The target was a bacterial DUF2493 domain-containing protein.

Target sequence: MRVFVCGGRGFTDRESLRSALDRIASGARIDVVIHGDAAGADRLAGEWARLSGIRELAFPADWERHGRAAGPIRNRRMLVEGEPDLVVAFPGGRGTANMMRQARAAGVPVLEPITASGETSGR

Starting nanobody, numbered sequentially along its chain: DVQLVESGGGLVQAGGSLRLSCAASGFTSNTIRVYWGRQAPGKGREWVSGILLFLGMIYYASSVKGRFTISRDNAKNTLYLQMNNLKPEDTALYYCATRQRVSSDSPTRYDYWGQGTQVTVSS

Structure prediction before any mutation:
Amino acid sequence: MRVFVCGGRGFTDRESLRSALDRIASGARIDVVIHGDAAGADRLAGEWARLSGIRELAFPADWERHGRAAGPIRNRRMLVEGEPDLVVAFPGGRGTANMMRQARAAGVPVLEPITASGETSGR
Amino acid sequence: DVQLVESGGGLVQAGGSLRLSCAASGFTSNTIRVYWGRQAPGKGREWVSGILLFLGMIYYASSVKGRFTISRDNAKNTLYLQMNNLKPEDTALYYCATRQRVSSDSPTRYDYWGQGTQVTVSS
């Protein structure tokens, strides 16, 4: 299973991220963790992958080439080239909202382990 | 190796309901998800609803959310789609599908799909 992780650059809750990814890993083999190579959730996902012995694929945005479009372009590239089976979205801003919209439009399920209510999804 | 046979389609008036069934030969550890898709005349295939098997996570296209309910009976290897408040734009060939790994070690994945069952919603 290919898992894409996104969230805000200001997301620092390592324990919640670890708990969510550990729960997913207990249910199925994770073949790769995909992320946007940004600070926050992306960095924590990369750390989790390395500590768990799981391959990671990083998709940095090219801000120099694309300016403000770099985030959305990178997000589309992650869907097309990364081919995720699941998006795990942690709290974040416009970039995270864009990723979730693109994933849903592409028919990739989105799991939000931490919502506005602060509860883990039970589905 | 997975065989998928859909049934339960037919002609129904707008506002009506139908329940589709998909009999499967069985799911393996290589089955990532099971889902319903549809294809309207002159349009491409569109995903409708699915289940990510390892999490039991159910997801819906925005166009059907709140009107359609996916479920399955694991003992019978059967996937269901309860369709309520049907609209003329729901008219399509409905098919069930699986996303599979080629093998437990392969990164290659592909979809199998059934022949489909026709749903026609008259105004």

All structures and binding effects here were predicted from computer-generated interfaces, and none was measured.

Incorporating R99Y into the binder's CDR3 was predicted to reduce affinity. The arginine had only grazed target D85, and with tyrosine in its place the binder could not be positioned reliably. A positive charge near that aspartate may have helped even without close contact. The starting design remained the reference, the best so far and the base for the next edit.

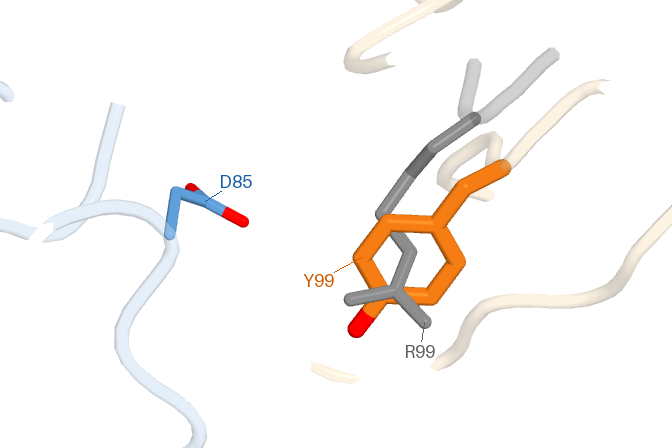
Binder edit R99Y near target D85, with the old side chain in gray, the new one in orange and target residues in blue. The close-ups each come from a single predicted structure, whose polar contacts are dashed; the text counts only contacts that most of the models share.

Y59S in the binder's CDR2 sent predicted binding far below the reference. The tyrosine had rested against target P109, whereas the serine design had no dependable binding pose. Aromatic rings pack well against proline, and serine was probably too small to replace that surface. Y59 was retained.

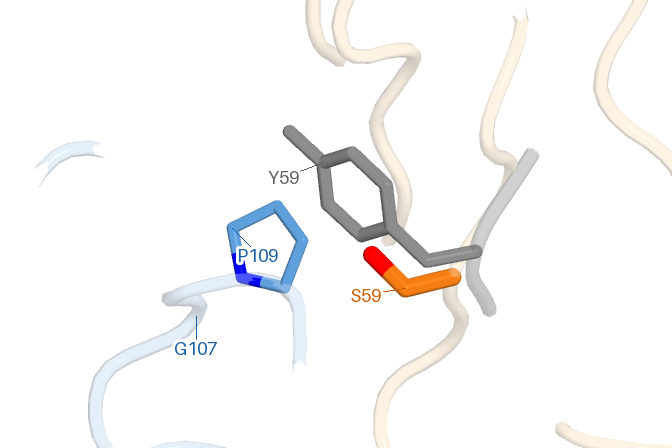
Binder edit Y59S with target G107 and P109.

In the I58Y design, predicted recognition of the target was about the same. Neither side chain at this CDR2 position made a consistent target contact, which may explain why the larger ring was tolerated. Binder L52 picked up packing against target P109, but with no clear benefit the edit was not kept.

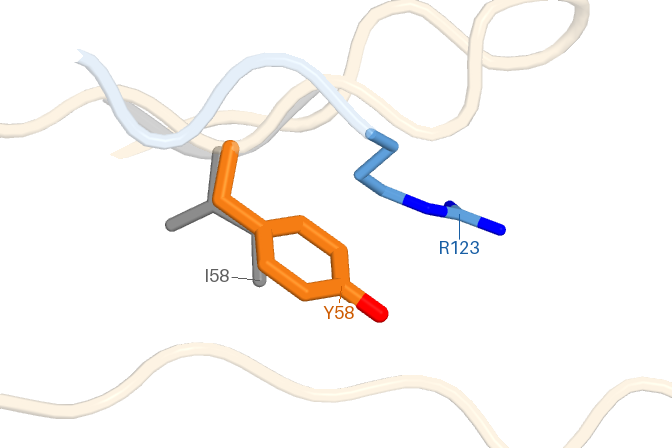
Binder edit I58Y with target R123.

Next came Y59L, predicted to bind far more loosely than the reference. The tyrosine's packing on target P109 gave way to a complex that could not be modelled with confidence. Leucine is sizeable and nonpolar, so the result suggested that hydrophobicity alone could not stand in for tyrosine's flat ring and hydroxyl. The edit was dropped.

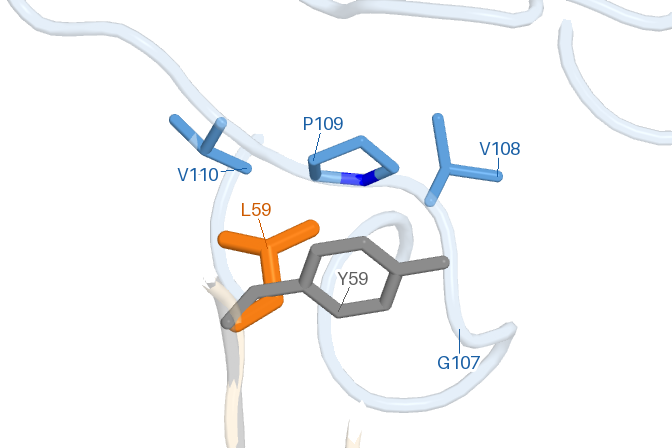
Binder edit Y59L, laid onto the earlier design's pose, with target G107, V108, P109 and V110.

The L52I design lost a great deal of predicted affinity. In CDR2, L52 had packed against target L86, and its replacement left the binder's placement uncertain. Isoleucine is the same size as leucine but branches closer to the backbone, so this nonpolar contact seemed sensitive to shape. L52 stayed.

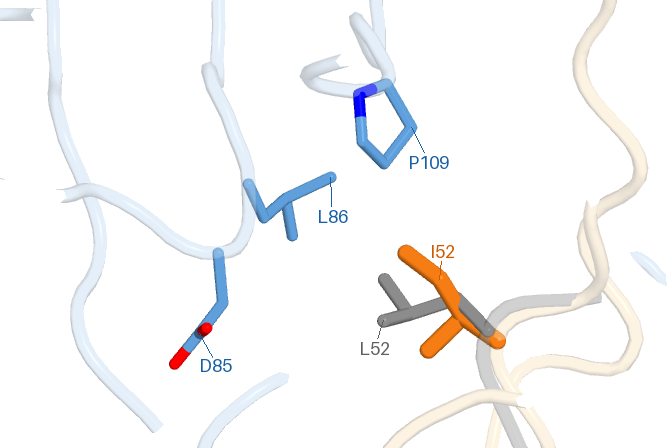
Binder edit L52I with target D85, L86 and P109.

Introducing R33L into CDR1 was predicted to lower affinity. The arginine had formed a hydrogen bond to the backbone of target G107, and the leucine design yielded no trustworthy pose. Leucine's side chain cannot donate a hydrogen bond, a likely reason for the decline. The reference was unchanged.

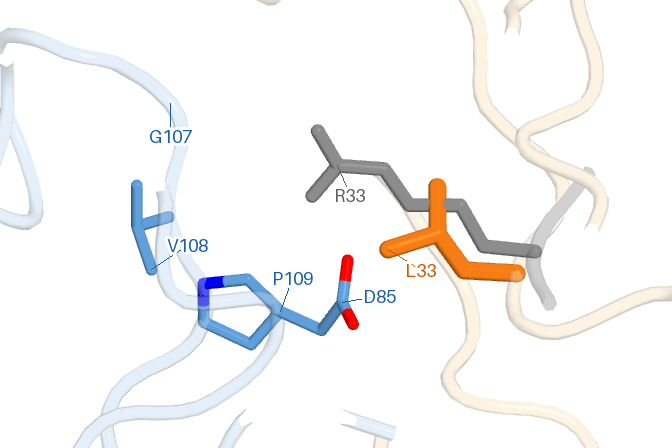
Binder edit R33L with target D85, G107, V108 and P109.

F54V in CDR2 lifted predicted binding far above the reference. Phenylalanine had packed against target M1 and A28, while valine kept the contact with A28, a loop residue. Elsewhere, binder L52 gained packing on target P109, and binder R109 lost both its salt bridge with target E83 and its hydrogen bond to that residue's backbone. The smaller side chain may have let CDR2 settle more comfortably, outweighing those losses. F54V was carried forward in the new reference.

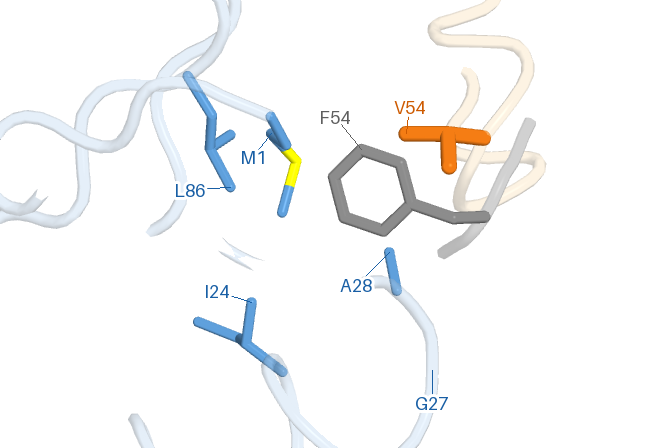
Binder edit F54V with target M1, I24, G27, A28 and L86.

In the I32K design, computed recognition of the target was essentially unchanged. This CDR1 residue lay against target D85 before and after, and lysine formed no salt bridge despite its complementary charge. In CDR3, binder R101 gained packing on target E83 and a hydrogen bond to its backbone, but came near the positive target R2. Binder R109 lost both its proximity to R2 and its salt bridge with D85. These changes may have cancelled out, and the edit was not kept.

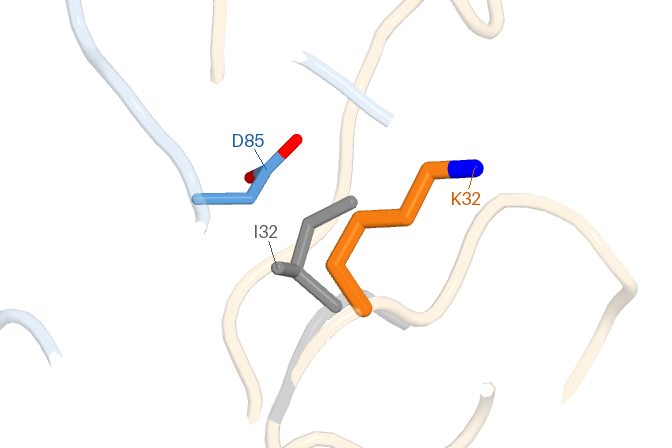
Binder edit I32K with target D85.

Then came Y59K, expected to bind much more loosely than the reference. Lysine still packed against target P109 and added a hydrogen bond to the backbone of target V110. However, binder M57 lost its packing on P109, and the binder's framework residue W47 lost a hydrogen bond to the backbone of target R104. The new bond apparently could not repay the loss of the ring and the neighboring contacts, so tyrosine stayed.

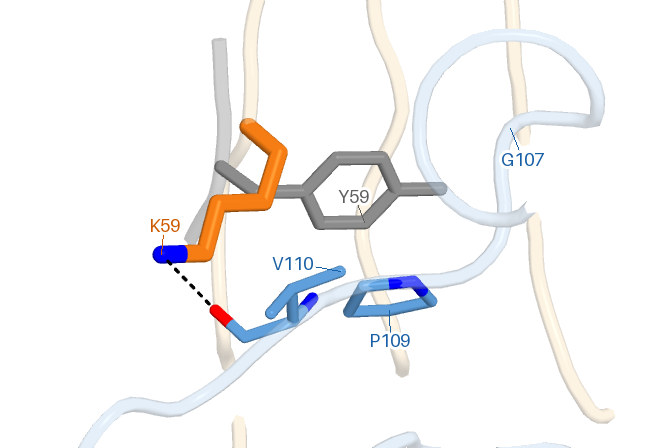
Binder edit Y59K with target G107, P109 and V110.

The R33L design, now built on the reference carrying V54, again lost predicted affinity. The hydrogen bond to the backbone of target G107 disappeared, and leucine only brushed target P109. The binder also lost W47's bond to target R104, L52's packing on P109 and L55's packing on target M1. This suggested that R33 helped steady the wider interface, and it was retained.

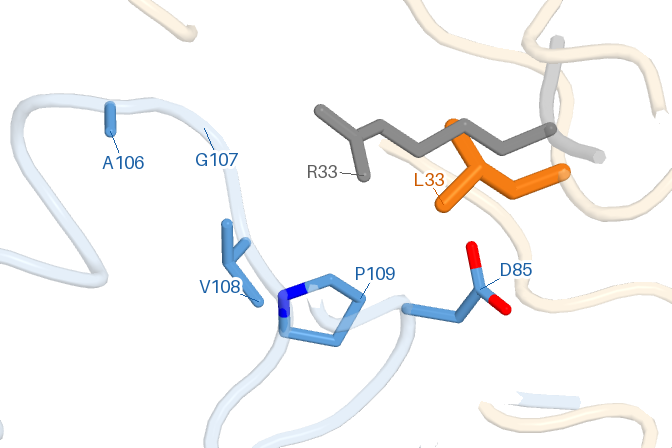
Binder edit R33L with target D85, A106, G107, V108 and P109.

Incorporating L55I into CDR2 was predicted to leave affinity about where it was. Leucine had touched target M1, G27 and A28 in the reference, while isoleucine kept only M1. Nonpolar contact with M1 may have been enough here, although the same swap had been very costly at binder position 52. The reference kept L55.

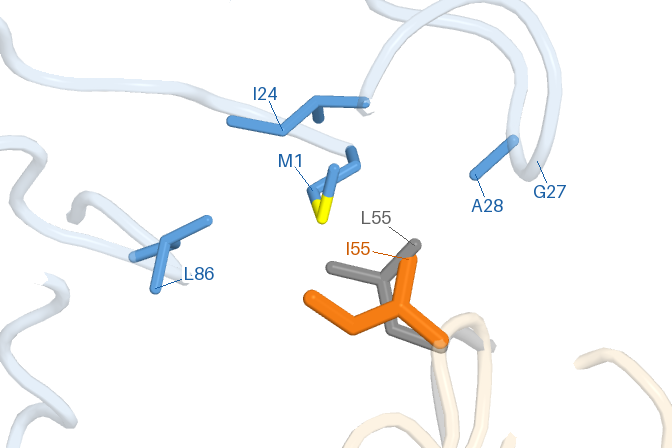
Binder edit L55I with target M1, I24, G27, A28 and L86.

R33I on the binder brought predicted binding far below the reference. Isoleucine made only glancing contact with target D85 and P109, in place of the hydrogen bond to the G107 backbone. Binder L52 took over from L55 in packing on target M1, and binder R109 stopped packing on target E83. As with leucine, a shorter nonpolar side chain seemed unable to replace arginine's reach and hydrogen bonding. The edit was discarded.

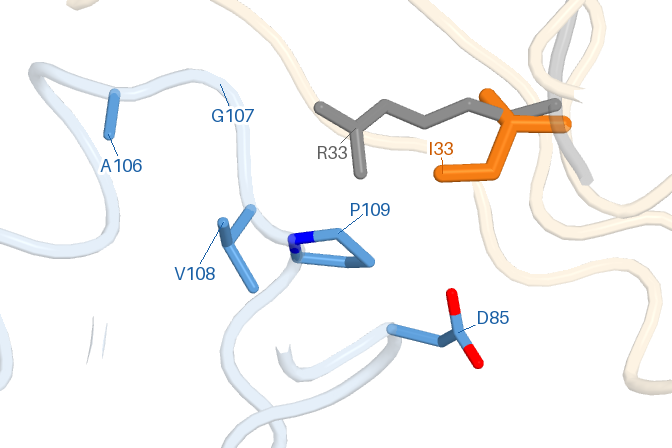
Binder edit R33I with target D85, A106, G107, V108 and P109.

In the Y59M design, predicted recognition of the target was far poorer. Methionine packed against target P109 as tyrosine had, so the contacts alone did not explain the drop. One possibility was that a flexible chain supported the proline less well than a rigid ring. Y59 remained.

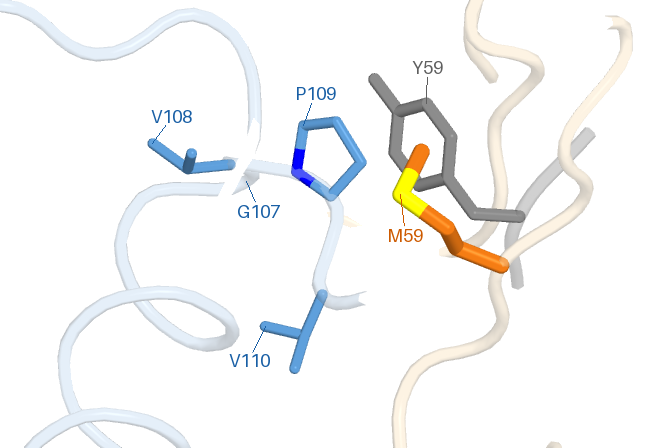
Binder edit Y59M with target G107, V108, P109 and V110.

Next was M57I, predicted to be about indistinguishable from the reference. This CDR2 methionine had spanned target L86, P109 and L111, whereas isoleucine reached only L86, on a target strand. The longer reach appeared dispensable while a nonpolar contact with L86 remained. The edit offered no clear gain and was not adopted.

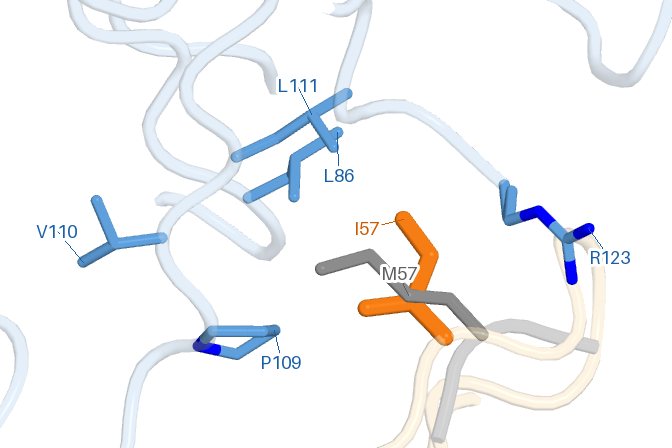
Binder edit M57I with target L86, P109, V110, L111 and R123.

The Y59Q design lost predicted affinity. Glutamine preserved the packing on target P109, but binder W47 lost its hydrogen bond to the backbone of target R104. The penalty was milder than with serine, leucine, lysine or methionine, perhaps because a long, neutral, polar side chain imitated part of tyrosine. The reference again kept Y59.

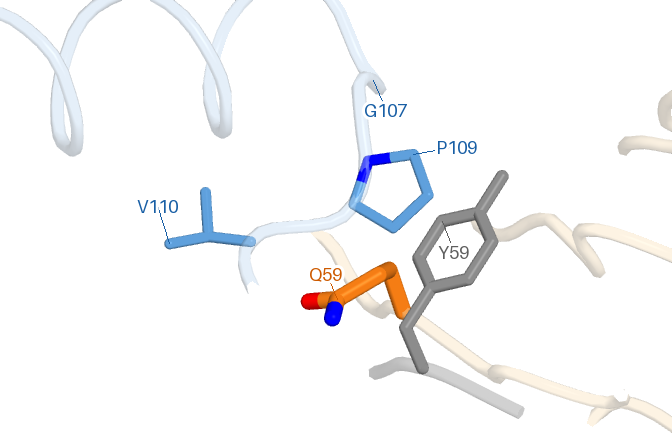
Binder edit Y59Q with target G107, P109 and V110.

Introducing P107K into CDR3 was predicted to reduce affinity. Proline had lightly touched target R2 and E83, and lysine merely skimmed E83 without forming a salt bridge. Binder R101 also came close to the similarly charged target R29. That repulsion, or the loss of proline's restraint on the loop, could have accounted for the decline. The edit was dropped.

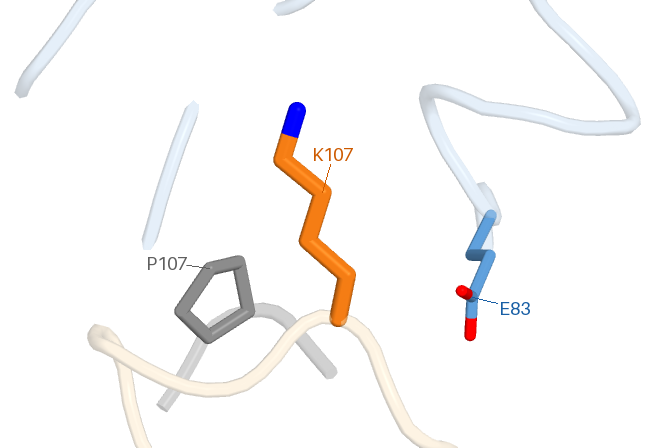
Binder edit P107K with target E83, the old binder laid onto the new pose.

L52Y on the binder left predicted binding far below the reference. Leucine had fitted against target L86 and P109, and no reliable pose emerged with tyrosine. Together with the isoleucine result, this suggested a snug site that accepted neither a bulky ring nor different branching. L52 was retained.

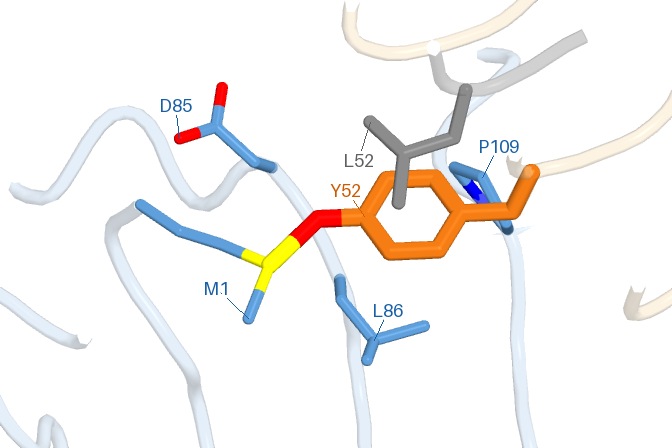
Binder edit L52Y with target M1, D85, L86 and P109.

In the R109G design, predicted recognition of the target was better. This CDR3 arginine had packed on target R2 and E83 and formed a salt bridge with target D85, but it had also held a positive charge close to R2. Glycine instead made a hydrogen bond to E83 through its own backbone. Binder R101 took up the salt bridge with D85, and binder P107 now packed against R2 and E83. Removing the side chain probably eased repulsion and made room for its neighbors. The edit was kept.

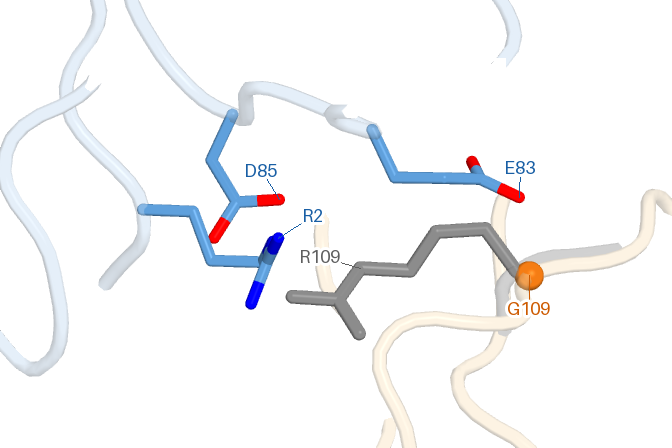
Binder edit R109G with target R2, E83 and D85.

The best design overall combined F54V and R109G. It was predicted to bind far better than the starting nanobody, and its interface was modelled with confidence.

Final sequence: DVQLVESGGGLVQAGGSLRLSCAASGFTSNTIRVYWGRQAPGKGREWVSGILLVLGMIYYASSVKGRFTISRDNAKNTLYLQMNNLKPEDTALYYCATRQRVSSDSPTGYDYWGQGTQVTVSS

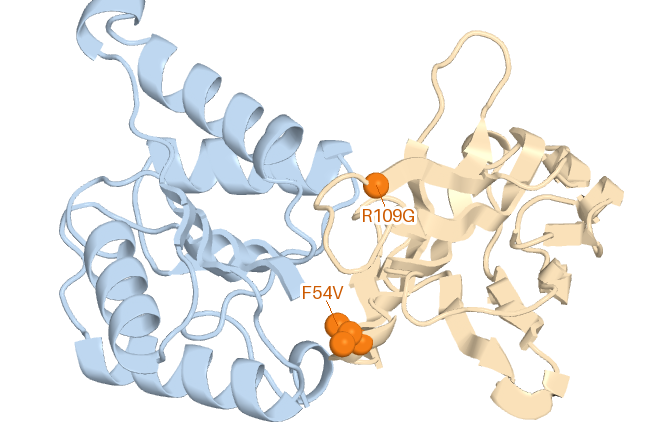
The whole final complex, with the target in pale blue, the binder in pale orange and the residues changed by F54V and R109G as orange spheres.

The predictions favored a binder whose CDR2 fitted closely against the target's nonpolar surface. That meant leucine at binder position 52 against target L86 and P109, and compact valine rather than phenylalanine at 54, which touched target M1 and A28 in the final complex. The nonpolar residues at binder positions 55 and 57 were more forgiving, each accepting isoleucine. Tyrosine was preferred at 59 over every replacement tried, and in the final complex it both packed on target P109 and hydrogen-bonded to the backbone of target G107.

Around that patch, the favored design engaged the target's backbone, with binder R33 bonding to target G107 and binder W47 to target R104, while binder I32 rested on target D85. In CDR3, the value of positive charge appeared to depend on its placement. Binder R99 and R101 paired with target E83 and D85 respectively, although R101 still lay near target R2, while proline at 107 and glycine at 109 did better than the positive residues compared with them.

The predictions argued against altered branching or a bulky ring at binder position 52, aliphatic residues at 33, losing the tyrosine at 59, trading arginine for tyrosine at 99, and placing long, positive side chains at 107 or 109, close to the target's own R2.